Tuning a minibinder against an Orientia iron-sulfur cluster regulator

A tyrosine stands out at this site on the target, the iron-sulfur cluster assembly transcription regulation factor from Orientia. It projects from a helix, and two helices and a loop of the 85-residue starting minibinder converge on it. All structures here are computed, so every effect on binding is a prediction rather than a measurement.

Target sequence: MILTTKSKYAVMGVLDIASRESSKPAKLFEIAKRQNIALNYLEQLFNKLKNKGIVKSVKGPNGGYLLSCDIKKTTINDIIFAVEEKIQITRCNNSKGCLALNIRCTAHYLWEELEYKIKHYFSEISLDDIISGKVKSQALRARSLRLN

Starting binder: GMSREELAEAIARRIIEALDTAAKYAKGRKLHSVMSGPMRDAMFFAIFALMEGDASREELERLLEELERALEEFKRELEEEERNN

Structure prediction before any mutation:
């Protein structure tokens, strides 16, 4: 699987909702603006995320999306698989994949190793792990600014 | 200077190096938890820049510099902790 713009935007969209302090539904156009993502693209991704139970929609003028998953158990891999089926970073796919090529080149093995290690890394990281680290970093920065 | 492909390969090598470094000191902990905040941030942005596939040469160059800086600091911190324990 090639990690695509879909996977990036899906993760960014879910993290945007998860990092909000508000309990009100998040409007997709606001997320799209904050994250610089095309709205129609984000709509397609959120339909897939909704079908997998990661988010839920709320109808009406005050509607939008809420998380419907447990942030402590939902991993980055879960989001990626909701919009794609697997992680793949191999750069040789235009040549019908690396196994179809005799390309024992360094770049092939580099991308294969990276793909394996990122997959493991993302399988360990919950949404809560990222949000907690993000809040911790912002708190440290706020403390630094006060000393100025 | 480096081409986009060369920058992407350098970023990939640094990501692998960061993950291998974290694994060396993990002792059963999650790799994410062993990394410093700056290292985790640099990893996140670098991984997603490679996933995007259309980052500019200038953007990749900036990400590589940030990733290398974070990695060197991360390594130094781990080495200092080991010597002080």
């Amino acid at each position: 699987m090639i990690l695509t713009t879909k996977s990036k935007y899906a993760v960014m969209g879910v993290l945007d909702i998860a990092s909000r302090e508000s309990s009100k539904p998040a409007k997709l156009f606001e997320i799209a603006k904050r994250q610089n993502i095309a709205l129609n693209y984000l709509e397609q991704l959120f339909n897939k995320l909704k079908n997998k139970g990661i988010v839920k929609s709320v109808k009406g003028p005050n509607g939008g999306y809420l998380l419907s998953c447990d942030i402590k158990k939902t991993t980055i891999n879960d989001i990626i698989f909701a919009v794609e089926e697997k992680i793949q970073i191999t750069r040789c796919n235009n040549s019908k994949g690396c196994l179809a090529l005799n390309i024992r080149c360094t770049a092939h093995y580099l991308w294969e190793e990276l793909e394996y290690k990122i997959k493991h890394y993302f399988s360990e990281i919950s949404l809560d792990d990222i949000i907690s680290g993000k809040v911790k970093s912002q708190a440290l920065r706020a403390r630094s600014l006060r000393l100025n | 200077g480096m081409s986009r492909e060369e920058l992407a390969e350098a970023i990939a090598r640094r990501i692998i190096e960061a993950l291998d470094t974290a694994a060396k000191y993990a002792k059963g902990r999650k790799l994410h938890s062993v990394m410093s905040g700056p290292m985790r941030d640099a990893m996140f942005f670098a991984i997603f820049a490679l996933m995007e596939g259309d980052a500019s040469r200038e953007e990749l160059e900036r990400l590589l510099e940030e990733l290398e800086r974070a990695l060197e600091e991360f390594k130094r911190e781990l080495e200092e902790e080991e010597r002080n324990n």

Binder helix 1 runs along target L110, W111, L114 and K117 toward that tyrosine, Y121. The following loop reaches target E124 and D129, and helix 2 crosses target Y121, I118 and F122 to end near target K8. Mutations are always in the binder, and each variant is built on and compared with the current lead, initially the starting design.

1. E9F/E52Q changes a helix 1 glutamate resting against target L110 and W111, and a helix 2 glutamate salt-bridged to target K8. Compared with the current lead, the pair is predicted to preserve affinity, so neither is kept. F9 also reaches target A107, and Q52 hydrogen-bonds to target K8, but the binder shifts and its A8 leaves target W111. Gains and losses may cancel.

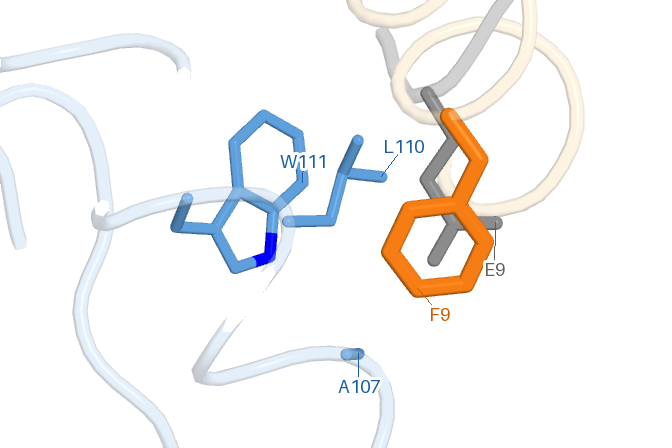
E9F beside target A107, L110 and W111, with the old side chain in gray, the new one in orange and target residues in blue. These views use one predicted model apiece and draw its polar contacts as dashes; the discussion ignores those that don't recur across predictions.

2. L50I alters a helix 2 leucine that only grazes target W111 and L114. Modelled in complex with the target, this variant is seemingly no different as a binder, and the lead stands. I50 hydrogen-bonds to target R91 through its backbone, an interaction that makes no direct use of the new side chain.

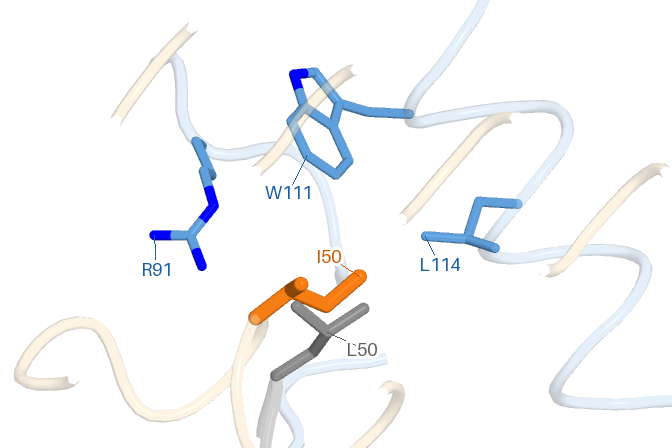
L50I with target R91, W111 and L114.

3. A12L/R40K replaces a helix 1 alanine tucked against target L110 and W111, and a helix 2 arginine brushing target Y121. With both in place, binding is expected to decrease relative to the current lead, so they are dropped. L12 extends to target L114, while K40 stays peripheral. The binder repositions, gaining some contacts but losing those of its A8 with target W111 and its I47 with target F122. Leucine may be too bulky here, though R40K could share the blame.

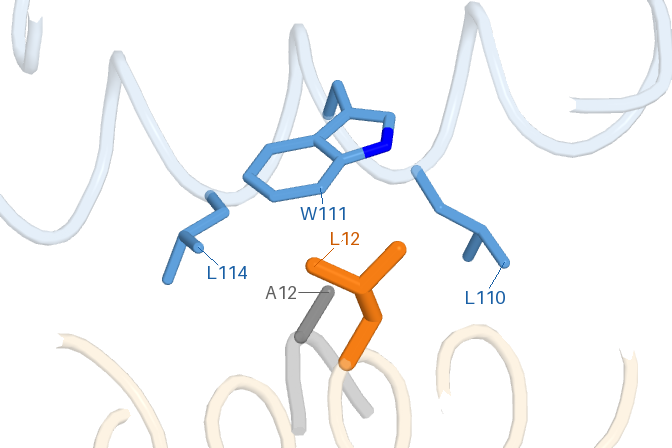
A12L with target L110, W111 and L114.

4. E5Y removes a helix 1 glutamate that forms a salt bridge with target R91. If I had to sum up the prediction in a word, it'd be neutral, and E5 stays. The tyrosine only skims target A107 and W111, which suggests that the salt bridge it gives up is worth little, as is common for exposed ion pairs.

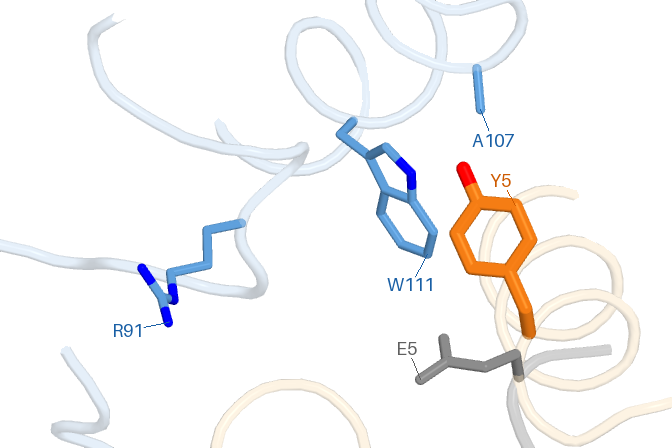
E5Y with target R91, A107 and W111.

5. R13I swaps a helix 1 arginine that leans on target L110. For this mutation, the model expects binding to hold, and the lead is unchanged. I13 meets the same leucine, and binder M51 picks up target T4. The arginine's hydrocarbon stem probably already supplies what that leucine needs.

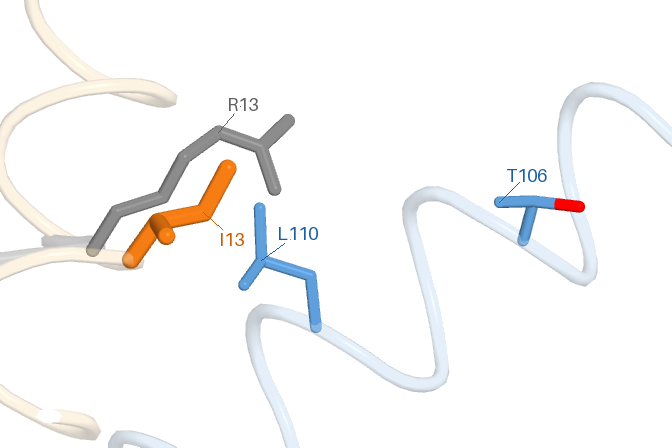
R13I with target T106 and L110.

6. E52Q, now alone, takes the charge off the binder's salt-bridge partner for target K8. Compared with the current lead, it is predicted to preserve affinity, and it is not adopted. Q52 makes only glancing contact with target T5, K8 and N148, so this salt bridge also looks dispensable.

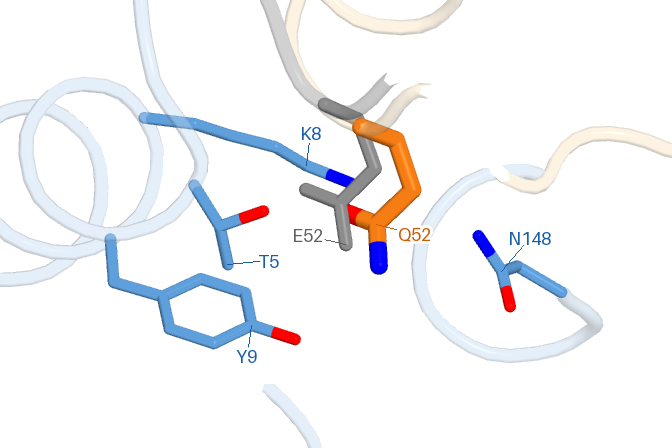
E52Q with target T5, K8, Y9 and N148.

7. F44N/M51G replaces two hydrophobic residues on helix 2: F44 sits against target V11, and M51 against target L3, S7 and K8. Modelled in the complex, this variant is seemingly a stronger binder, and it becomes the current lead. N44 hydrogen-bonds to target Y121 and S137, while G51 lies lightly against the target's N-terminus. The binder settles differently, with its L31 moving from target Y121 to H120, its M35 leaving target Y121, its H32 meeting target E124 and its F45 meeting target A139. Shedding bulk may let helix 2 seat better, but neither mutation can take the credit alone.

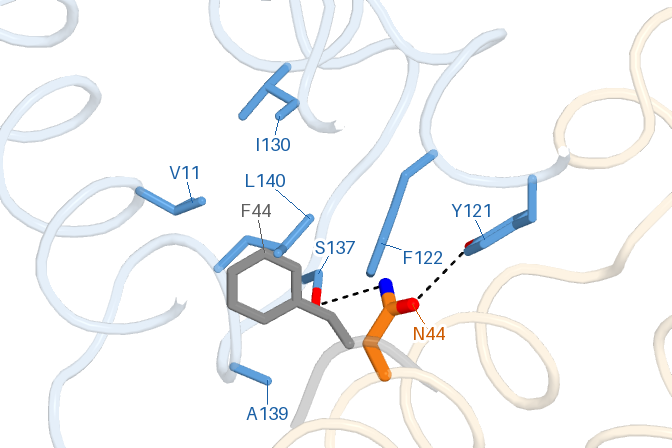
F44N among target V11, Y121, F122, S137 and A139.

8. A12I/K30S enlarges the alanine facing target L110 and W111, and shortens a loop lysine that lies along target E124 and hydrogen-bonds to its backbone. Once both are made, binding is expected to decrease relative to the current lead, and the variant is discarded. I12 reaches target L114, but binder A8 loses target W111. S30 still touches target E124 without the hydrogen bond, and binder N44 loses its bond to target Y121. Crowding at position 12 would fit both this result and A12L, although each comes with a second mutation.

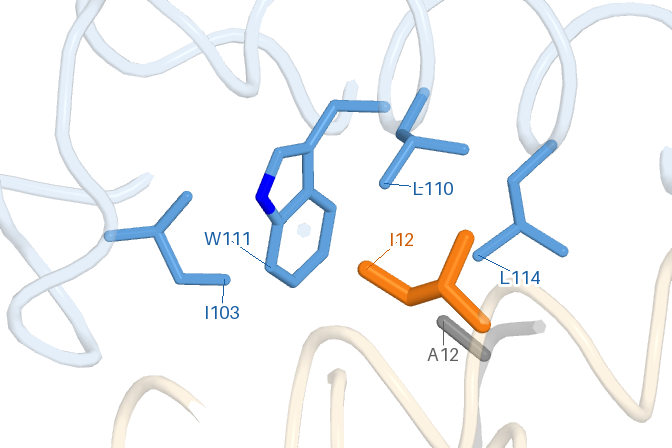
A12I with target I103, L110, W111 and L114.

9. E52K/E66R reverses the charge of the glutamate paired with target K8, and of a helix 3 glutamate with no lasting target contact. In a word, the predicted effect is neutral, so the lead stands. K52 merely brushes target T4 and T5, R66 stays out of the interface, and binder D41 gains a hydrogen bond to target S137. The new lysine may escape repulsion simply by staying clear of target K8.

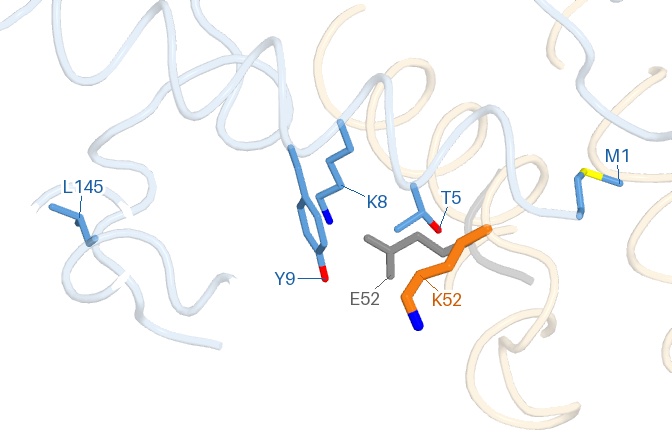
E52K with target M1, T5, K8, Y9 and L145.

10. D41L/G53E changes a helix 2 aspartate at the fringe of target K136, S137 and Q138, and a loop glycine with no regular partner. For this pair, the model expects binding to hold, and neither is kept. Neither new side chain engages the target, which probably explains the result. Elsewhere, binder M35 regains target Y121 as binder N44 loses its hydrogen bond to it.

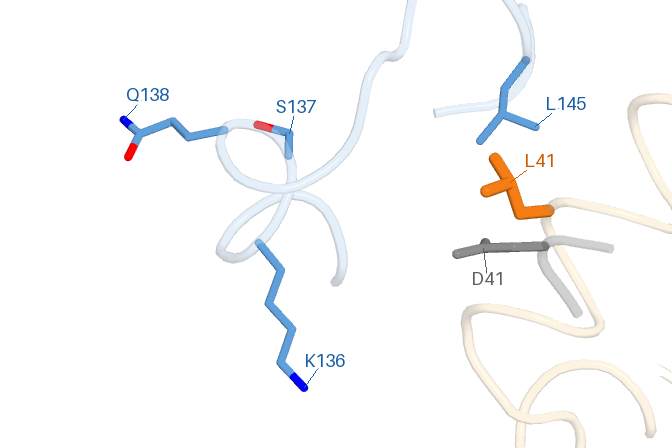
D41L with target K136, S137, Q138 and L145.

11. Y25H/N44F alters a helix 1 tyrosine outside the interface and restores phenylalanine where N44 hydrogen-bonds to target Y121 and S137. Compared with the current lead, it is predicted to preserve affinity, so N44 stays. F44 now rests on target K8, and the binder shifts, returning its L31 and M35 to target Y121 while losing packing against target H120 and E124. Asparagine therefore seems inessential. That hints at a role for G51 in the earlier gain, though Y25H blurs the comparison.

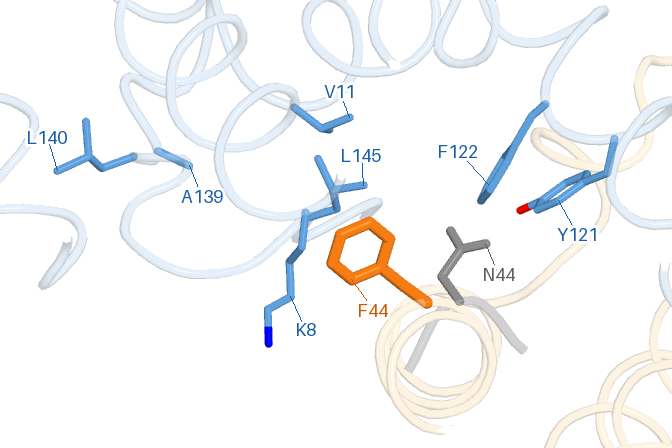
N44F among target K8, V11, Y121, F122 and L140.

12. E9R reverses the charge of a helix 1 residue that, in this lead, lies against target L110. The modelled variant is seemingly no different as a binder, and it is set aside. R9 keeps that contact, while binder L50 slips off target W111. Charge appears to matter little here.

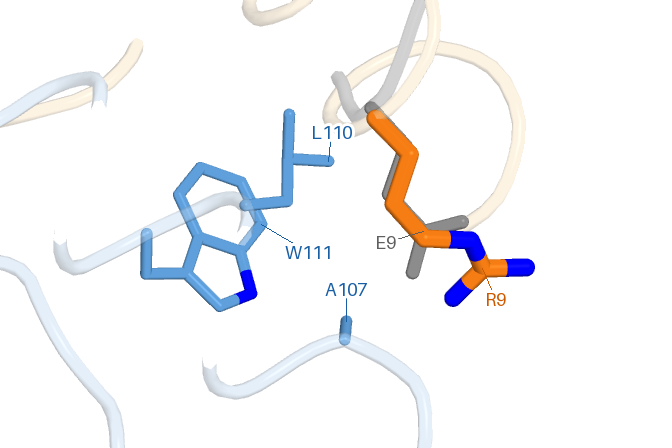
E9R with target A107, L110 and W111.

13. E9M puts a flexible hydrophobic side chain in place of the same glutamate beside target L110. Once this is done, binding is expected to stay level with the current lead, and E9 remains. M9 adds target A107, as phenylalanine does, so covering that alanine apparently earns little.

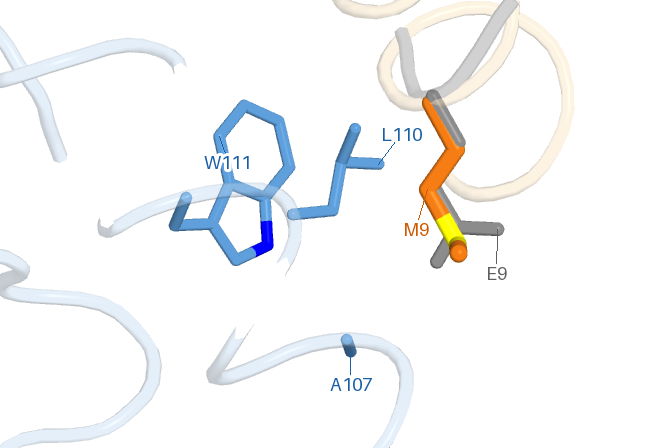
E9M with target A107, L110 and W111.

14. L50M replaces the helix 2 leucine, which in this lead sits against target W111. My one-word summary of the prediction is neutral, and L50 is retained. M50 keeps the tryptophan contact, while binder L31 loses target H120. Either hydrophobic side chain seems able to cover the ring.

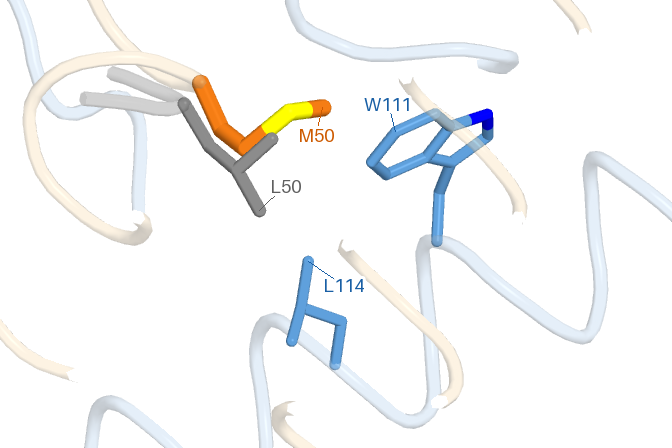
L50M with target W111 and L114.

15. F45M/I47F changes two helix 2 residues: F45 contacts target Q138, A139 and L147, and I47 contacts target L3, I118 and F122. For this variant, the model expects binding to hold, leaving the lead as it is. M45 scarcely reaches target A139, while F47 keeps target I118 and F122. Binder L19 and M43 gain target I118, and binder M35 gains target Y121, but binder K30 and N44 lose their hydrogen bonds to target E124 and Y121. Extra packing on the target helix may offset the losses.

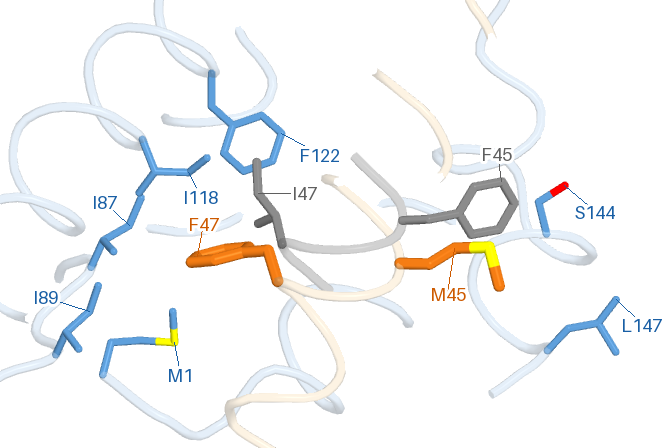
I47F and F45M among target M1, I118, F122, S144 and L147.

16. R40Q replaces a helix 2 arginine in loose contact with target Y121, K134, V135 and K136. Compared with the current lead, it is predicted to enhance affinity, and it is carried forward. Q40 hydrogen-bonds to target Y121 and nestles against target S137. Neighboring binder D41 now hydrogen-bonds to target S137 and the backbone of target A139, although binder H32 and F48 let go of target E124 and L140, respectively. A neutral amide probably suits this lysine-bearing loop better than a positive charge, which fits the failure of K40 to engage it in variant 3.

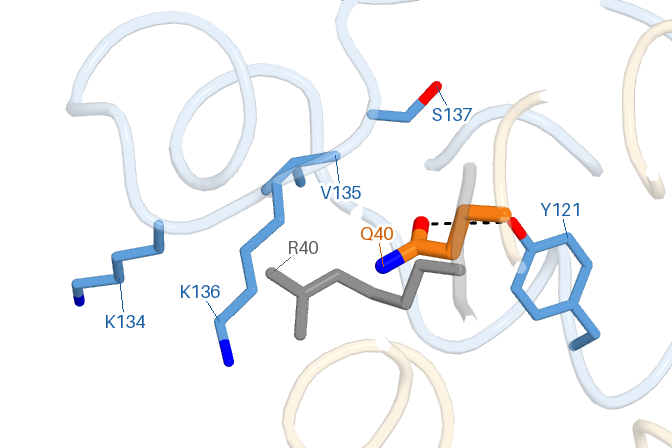
R40Q with target Y121, K134, V135, K136 and S137.

17. F45E/G51M puts a charge where F45 lies against target A139, L145, R146 and L147, and restores methionine where G51 skims target M1, L3 and T4. Modelled in the complex, the variant is seemingly a weaker binder, and it is dropped. E45 finds no stable partner, and M51 only grazes target S7, I80 and I89. Binder F48 also loses target F122 and L145, and binder E52 loses its packing with target K8. Stripping the aromatic ring from the target's tail and adding bulk at position 51 could both contribute.

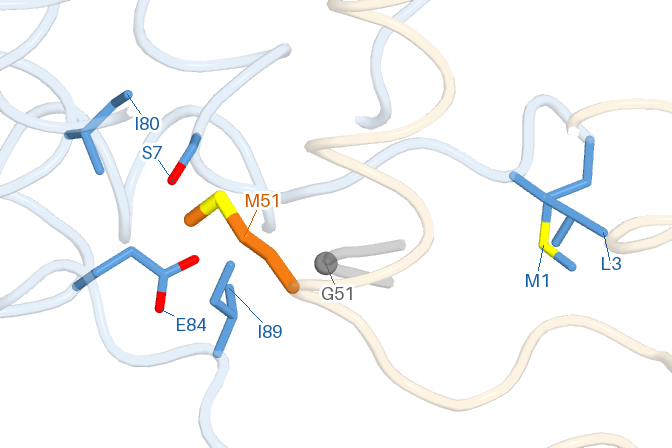
G51M with target M1, L3, S7, I80, E84 and I89.

The best design overall is variant 16, carrying R40Q/F44N/M51G. It is predicted to bind far better than the starting design, and its interface is modelled with confidence.

Final binder: GMSREELAEAIARRIIEALDTAAKYAKGRKLHSVMSGPMQDAMNFAIFALGEGDASREELERLLEELERALEEFKRELEEEERNN

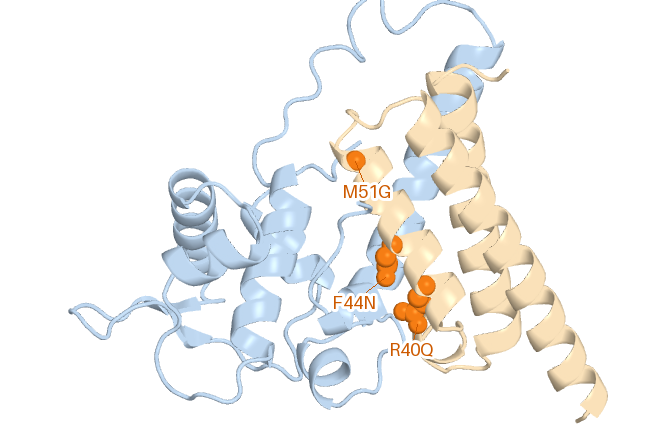
The whole final complex, with the target in pale blue, the binder in pale orange and the side chains that differ from the start as orange spheres.

So what does this target want? The predictions favor a hydrophobic face along the target helix from L110 to F122. Binder A8, A12, I15, I16 and L19 supply it from helix 1, and M43, I47, F48 and L50 from helix 2. At its edges, binder D20 pairs with target K117, and the binder loop from K30 to H32 holds target E124 and D129. Many of these positions are never mutated, so their importance is inferred from contacts.

Near target Y121 and S137, the predictions favor neutral hydrogen-bonding side chains. Binder Q40 is the only gain traced to a single mutation, while N44 fits but appears replaceable. The favored design also keeps a hydrophobic residue at binder position 45 against the target's C-terminal tail, and glycine at 51 beside its N-terminus.

The predictions argue against arginine at binder position 40. More tentatively, since the mutations come in pairs, they argue against bulk at 12 or 51, shortening K30, and a negative charge at 45. Binder positions 5, 9, 13 and 52 tolerate quite different chemistry, and none of the changes tried there improves predicted binding.